Researcher: The target is immunity protein Imm1 from Pseudonocardiaceae, possibly just one domain of it.

Target sequence: MKVTETAEAIKTLRDHAADPTAARHKLLVLERADWTTEDDVWGTQSGPNLHVYAGPNVGFLIWEGRDDTFITTGGTNIAPVEYAVDEWKTRAFPERIELPVAELAEAMTRFAREGERPANVGWKPHDPSGR

Starting minibinder: MSMNARMRAIRAYLDRLTPILARVPKEGDMAESTRREFDAVIRESVGELGIEPDYDLMAGMTAYEQVRHVKFTLAAELNRLKAML

A model of the two together, with the target as the first chain:
């Protein structure tokens, strides 16, 4: 989703998180085009992008910058959690990354407005191996 | 190697290949000095990342096509890693 659709994205997050039976999965991606890399072989990439994962009441964010990725910290899950990343794959994500929906929504608003890694939440380098 | 480090390394090799490709004619061979630079990128990326191009396929390619093939091989891994986000 483009950041011009952030209000719709936040509504989608809130509706998903309000359902106590909601699946834990990658919900959406907020996309910016502050930078664009074009290549005649491998195509176009742009960013920064904010990846939104959600389940009931909580979720987490992954920041995708030009040269780095970060995941939220200071969260409430005391153990690693599994989220679906697409229709066929589920991955384990680290402990202490899941934040309340209100904090995610504010981070999404700040990202859409400012185009920087939202400062209302904590961040650590993302390691998809779960370490 | 972390995913961030792996992605950054792939991007660095792709950045090195772009000016190399710009110096390679679409037909015929590349200059010897350009070939040395290209071969170094292959050697270094294989050693650091384990991302190996298809050498049998490249044997039938022009120099221009060989550079594009190596770029594509690296880019495919970068795209795979980004899909994990």
């Amino acid at each position: 989703m483009k950041v011009t659709e952030t209000a719709e994205a936040i509504k989608t997050l809130r509706d998903h998180a309000a359902d106590p039976t909601a699946a834990r999965h990658k919900l959406l991606v907020l996309e910016r085009a502050d930078w664009t890399t074009e290549d005649d072989v491998w195509g176009t990439q742009s960013g920064p992008n904010l990846h939104v994962y959600a389940g009931p009441n909580v979720g987490f964010l992954i920041w995708e910058g030009r040269d780095d990725t970060f995941i939220t910290t200071g969260g409430t899950n005391i153990a690693p959690v599994e989220y679906a990343v697409d229709e066929w794959k589920t991955r384990a994500f680290p402990e202490r990354i899941e934040l309340p929906v209100a904090e995610l929504a504010e981070a999404m608003t700040r990202f859409a407005r400012e185009g920087e890694r939202p400062a209302n939440v904590g961040w650590k380098p993302h390691d998809p191996s779960g370490r | 190697m972390s995913m961030n480090a792996r992605m950054r390394a792939i991007r660095a090799y792709l950045d090195r290949l772009t000016p190399i490709l710009a110096r390679v004619p679409k037909e015929g061979d590349m200059a010897e000095s350009t070939r040395r630079e290209f071969d170094a990128v292959i050697r270094e990326s294989v050693g650091e990342l384990g991302i190996e191009p298809d050498y049998d396929l490249m044997a039938g390619m022009t120099a221009y096509e060989q550079v594009r093939h190596v770029k594509f091989t690296l880019a495919a891994e970068l795209n795979r890693l980004k899909a994990m986000l």

Modeller: Every structure and binding outcome here comes from prediction, not measurement.

Researcher: Would Met3Tyr + Lys82Arg in the binder be a gain or a loss for binding?

Modeller: A large predicted gain, making this the best design so far. In helix 1, Met3 rested only on target Pro128, whereas tyrosine's broad ring also reaches Thr69 and Asp127. In helix 4, Arg82 keeps lysine's salt bridge to target Glu64 and adds packing against Gln45. Binder Asn79 gains a hydrogen bond to that glutamine, while binder Asn4 loses one to target Thr69. Wider coverage probably helps, though neither swap can take the credit alone.

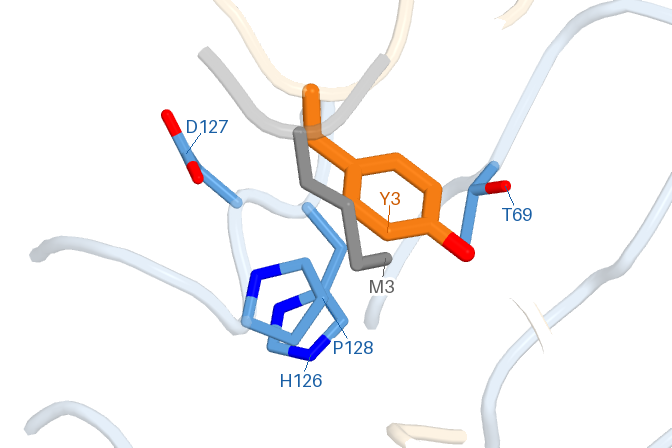
Met3Tyr beside target Thr69, His126, Asp127 and Pro128, with the old side chain gray, the new one orange and target residues blue. In every panel, a dashed line is a polar contact in that particular model; some don't hold up in repeat predictions, and the text doesn't count them.

Researcher: Does Arg8Glu + Leu85Glu leave the binder's affinity intact?

Modeller: No, predicted affinity drops sharply, and no reliable pose emerges. Arg8, in helix 1, lay against target Asp67 and hydrogen-bonded to its backbone. Leu85, the binder's last residue, nestled against target His51, Glu64 and Thr69. Both new glutamates would face acidic residues, so repulsion is plausible.

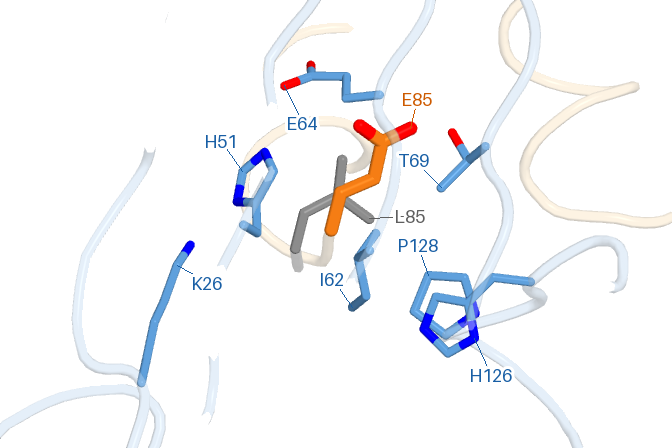
Leu85Glu overlaid on the earlier pose, near target His51, Glu64 and Thr69.

Researcher: Would you expect Tyr3Glu + Ala75Phe to destabilise the complex?

Modeller: Yes, it is likely to be greatly destabilised, with the binder's placement left uncertain. Glutamate replaces the ring at position 3 with a negative charge near target Asp127. Ala75, in helix 4, touched target Trp42, and phenylalanine adds bulk there. Either swap could be responsible.

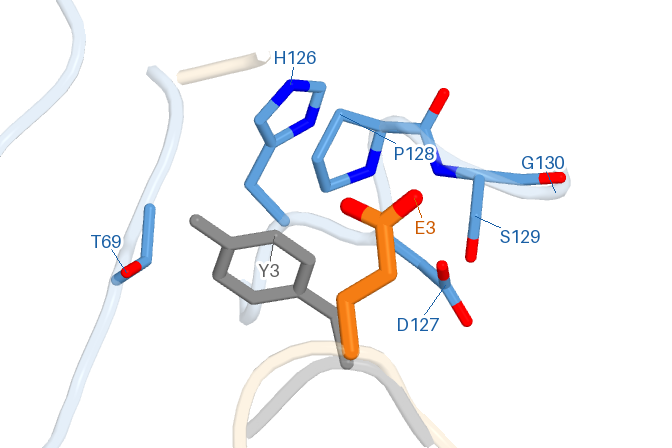
Tyr3Glu overlaid on the earlier pose, near target Thr69, Asp127 and Pro128.

Researcher: Is the Leu21Val + Leu85Val variant predicted to bind more strongly?

Modeller: No, it appears to bind far more weakly and has no dependable pose. Leu21, in helix 1, only grazed target Asp40 and Val41. Valine at 85 stays hydrophobic but may be too short to fill leucine's place against target His51, Glu64 and Thr69. The swap at 21 could also disturb the binder's own helix.

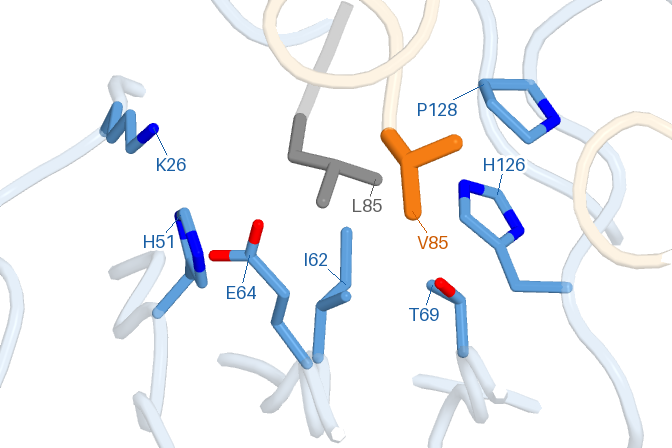
Leu85Val overlaid on the earlier pose, near target His51, Glu64 and Thr69.

Researcher: What is your best estimate of whether Asn4Phe + Arg68Asn strengthens, weakens or preserves binding?

Modeller: It weakens it greatly, by this estimate, and no clear arrangement is found. Binder Asn4 fitted against target Asp68 and Thr69, hydrogen-bonding to the threonine's backbone, which a phenyl ring cannot do. Binder Arg68, in helix 4, paired with target Asp40 and leaned on Val41. Asparagine lacks its charge and reach.

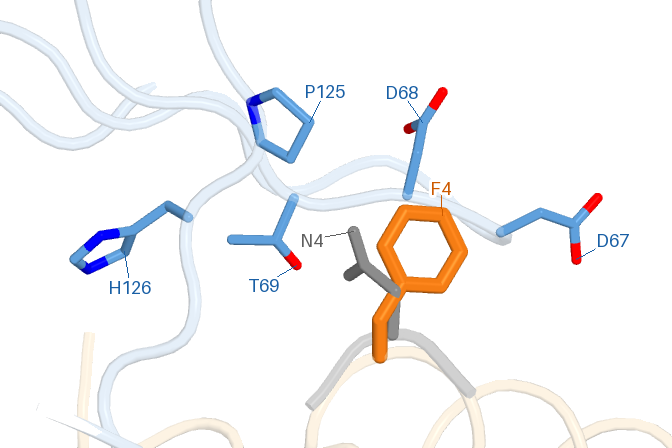
Asn4Phe near target Asp67, Asp68 and Thr69.

Researcher: What happens to binding in the Lys71Arg + Leu78Gln variant?

Modeller: It likely goes down. Both sit in helix 4. Lys71 formed a salt bridge with target Asp39 and packed against Val41, while arginine pairs with Asp40 instead. Gln78 hydrogen-bonds to target Gln45, which leucine hardly reached. Meanwhile binder Leu14 loses contact with target Trp42, and binder Arg68 with Val41. The new polar links apparently fail to repay what is lost.

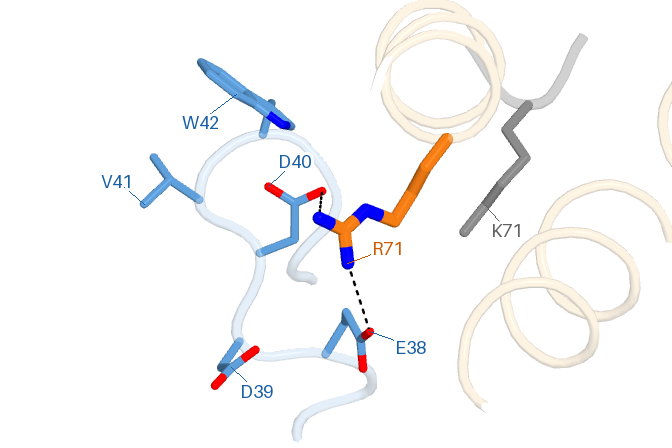
Lys71Arg near target Asp39, Asp40, Val41 and Trp42.

Researcher: Would Tyr3Arg + Arg68Asn be a gain or a loss?

Modeller: A large predicted loss, without a trustworthy pose. Arginine might seem suited to target Asp127, but it gives up tyrosine's flat ring against Thr69 and Pro128. Position 68 again loses the charge that paired with target Asp40, so this step cannot judge Arg3 alone.

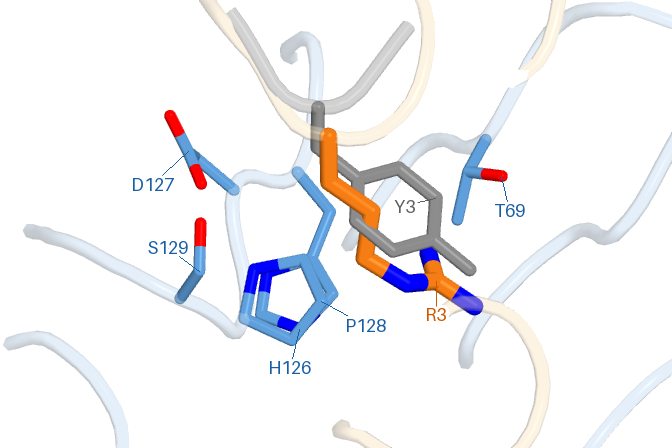
Tyr3Arg overlaid on the earlier pose, near target Thr69, Asp127 and Pro128.

Researcher: Does affinity stay intact with Met84Gln + Leu85Ala?

Modeller: No, it is predicted to fall steeply, and the docking becomes unreliable. Met84, ending helix 4, packed against target Arg91, Pro128 and Ser129. Its backbone hydrogen-bonded to Arg91, and Leu85's to target Lys26 and Tyr53. Those backbone groups remain, which suggests that the hydrophobic side chains help hold this end in place.

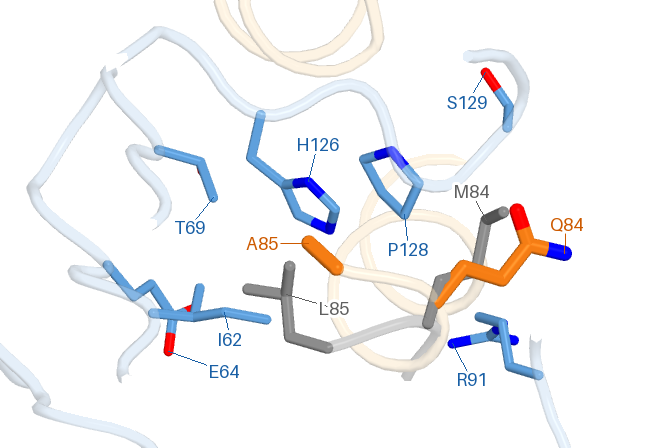
Met84Gln + Leu85Ala overlaid on the earlier pose, near target Glu64, Thr69, Arg91 and Pro128.

Researcher: Would you expect Phe72Tyr + Arg82Glu to destabilise the complex?

Modeller: Yes, severely in the prediction, which settles on no convincing pose. Phe72, in helix 4, only brushed target Val41, and tyrosine adds just a hydroxyl. The charge reversal is the likelier cause, since it would turn Arg82's salt bridge with target Glu64 into repulsion.

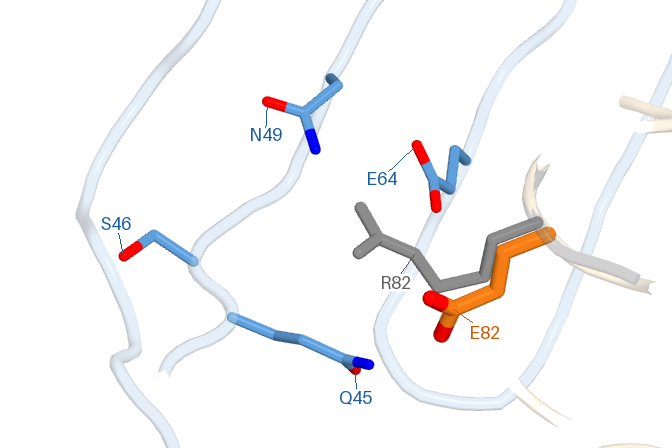
Arg82Glu overlaid on the earlier pose, near target Gln45, Asn49 and Glu64.

Researcher: Is Phe72Asn + Ala75Trp predicted to bind more strongly?

Modeller: Yes, it appears to, and it becomes the best design so far. Ala75 reached only target Trp42, but tryptophan spreads across Thr37, Asp39, Trp42 and Gln45. Asn72 hydrogen-bonds to Trp42, replacing a ring that made little contact. Binder Ala76 now meets Trp42 too, and binder Lys71 packs against target Asp39. In exchange, binder Leu14 leaves Trp42, and binder Arg68 and Lys71 leave target Val41. A large ring and a small polar neighbour seem to suit this loop, though their shares are unknown.

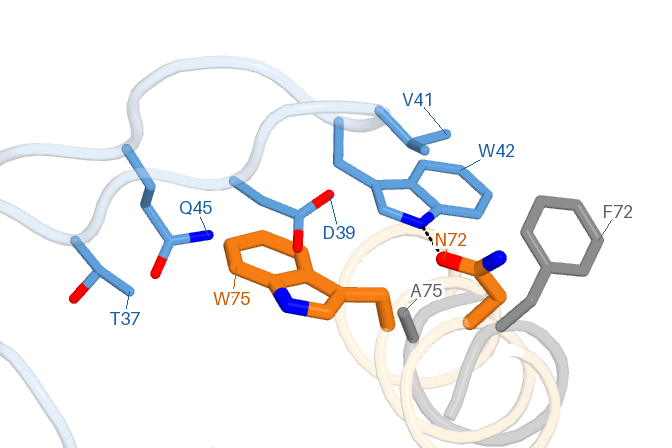
Phe72Asn + Ala75Trp near target Thr37, Asp39, Val41, Trp42 and Gln45.

Researcher: By your best estimate, does Arg8Lys + Arg11Glu strengthen, weaken or preserve binding?

Modeller: It weakens it heavily, by this estimate, leaving the pose unresolved. Arg11, in helix 1, hydrogen-bonded to target Gln45 and the backbone of Arg66, and lay against that arginine. Glutamate cannot donate those bonds. Lys8 keeps its charge but may not reproduce arginine's hold on target Asp67.

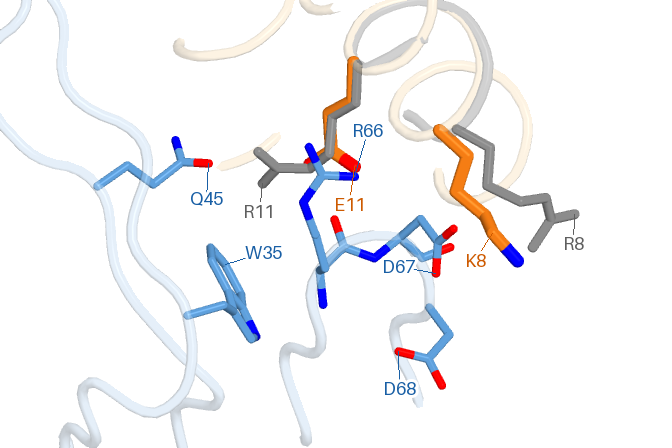
Arg8Lys + Arg11Glu overlaid on the earlier pose, near target Gln45, Arg66 and Asp67.

Researcher: What happens to binding with Tyr3Met + Trp75Ala?

Modeller: It likely goes far down, with no credible placement. Both positions return to their starting residues, removing one ring from target Thr69, Asp127 and Pro128 and another from the Trp42 patch. Arg82 and Asn72 remain but are apparently not enough, which supports the value of the rings, at least as a pair.

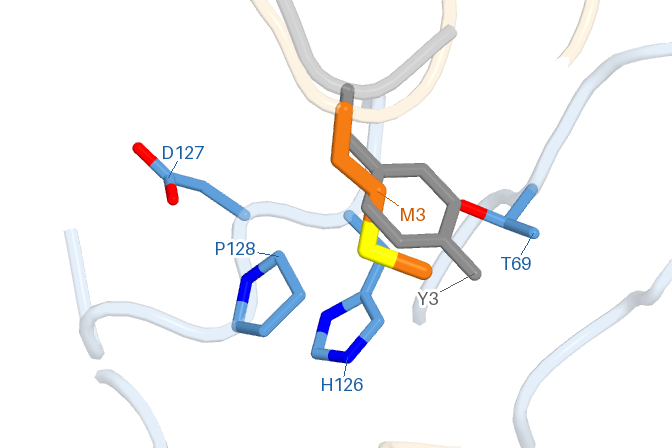
Tyr3Met near target Thr69, Asp127 and Pro128.

Researcher: Is Tyr3Gln + Asn4Trp a gain or a loss for binding?

Modeller: A large loss, as modelled. Gln3 still touches target Asp127 and Pro128 but misses Thr69. Trp4 lies against target Pro125 and His126, giving up asparagine's contacts with Asp68 and Thr69. Binder Arg11 gains a salt bridge to target Glu64 and a hydrogen bond to the Gly65 backbone, but stops packing against Arg66. Binder Leu85 also slips off Thr69. With three binder residues leaving it, that threonine looks important.

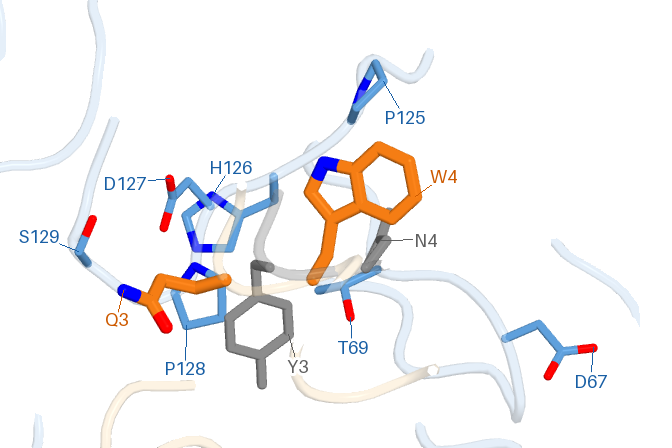
Tyr3Gln + Asn4Trp near target Thr69, Pro125, His126, Asp127 and Pro128.

Researcher: Does Arg8Lys + Arg11Ala leave affinity intact?

Modeller: No, computed affinity drops a long way, and the pose is in doubt. Alanine cannot reach target Gln45 or Arg66 as Arg11 did. It adds no negative charge, so losing arginine's bonds could explain both results at position 11. However, both variants also carry Lys8, which may share the blame.

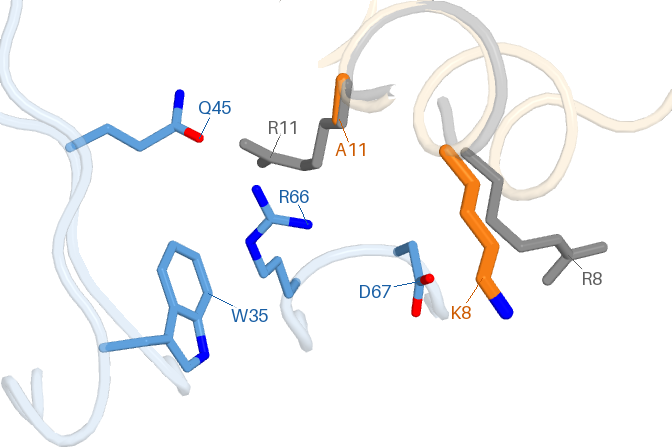
Arg8Lys + Arg11Ala overlaid on the earlier pose, near target Gln45, Arg66 and Asp67.

Researcher: Would you expect Asn4Gln + Leu85Val to destabilise the complex?

Modeller: Yes, it is likely much less stable, and no firm pose appears. Glutamine carries asparagine's amide one carbon further out, perhaps overshooting the backbone of target Thr69. Valine again shortens the side chain facing target His51 and Glu64. Both swaps keep the chemistry, so exact fit may matter here.

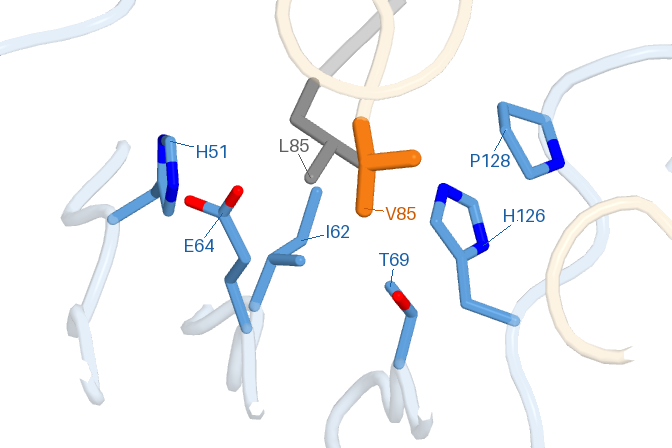
Leu85Val overlaid on the earlier pose, near target His51, Glu64 and Thr69.

Researcher: Is the Arg68Met + Leu85Arg variant predicted to bind more strongly?

Modeller: No, it appears far weaker and cannot be placed reliably. Methionine is long but has no charge to pair with target Asp40. Arg85 might be expected to attract target Glu64, yet it puts a bulky, charged group where leucine fitted. Leucine's size and shape may be what that site needs.

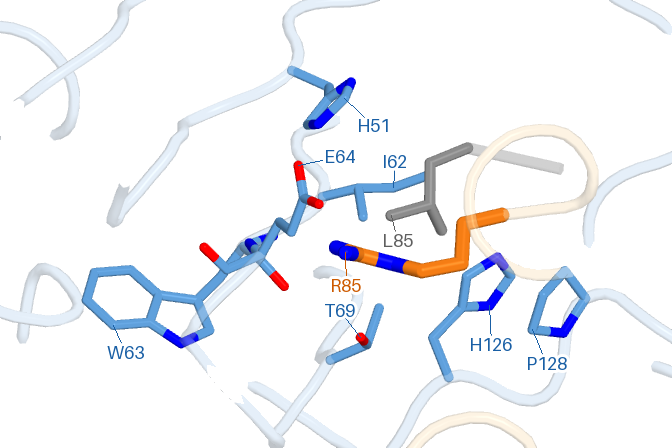
Leu85Arg overlaid on the earlier pose, near target His51, Glu64 and Thr69.

Researcher: Which design comes out best overall?

Modeller: The one carrying Met3Tyr + Phe72Asn + Ala75Trp + Lys82Arg. It is predicted to bind far better than the start, with a confidently modelled interface.

Final sequence: MSYNARMRAIRAYLDRLTPILARVPKEGDMAESTRREFDAVIRESVGELGIEPDYDLMAGMTAYEQVRHVKNTLWAELNRLRAML

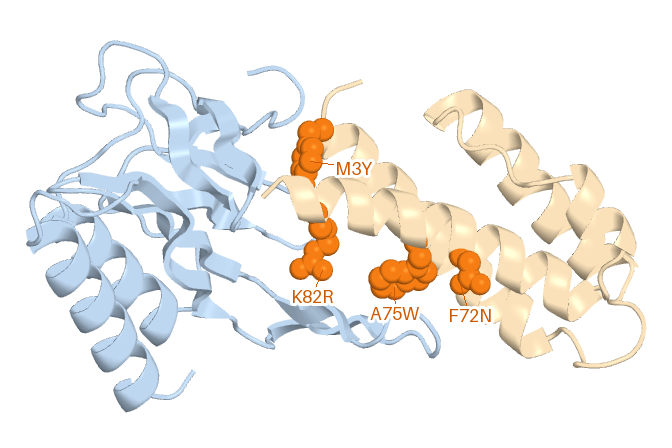
The final complex, with the target pale blue, the binder pale orange and side chains that differ from the start as orange spheres.

Researcher: What does this target want from a binder?

Modeller: The predictions favor two aromatic anchors: Tyr3 against target Thr69, Asp127 and Pro128, and Trp75 over the target's Trp42 patch, with polar Asn72 alongside. They favor positive side chains facing target acids, with Arg68 at Asp40, Lys71 at Asp39 and Asp40, and Arg82 at Glu64.

Helix 1 supplies hydrogen bonds to the target backbone, from Asn4 to Thr69, Arg8 to Asp67 and Arg11 to Arg66, while binder Asp15 pairs with that target arginine. At the binder's tail, hydrophobic Met84 covers target Pro128, and Leu85 fits against His51, Glu64 and Thr69.

The predictions argue against glutamate facing the target's acids, rings at position 4, losing the arginines or aromatic anchors, and shrinking or charging Leu85. Even conservative swaps deserve caution. Because every step changed two residues, these preferences for individual positions remain inferences.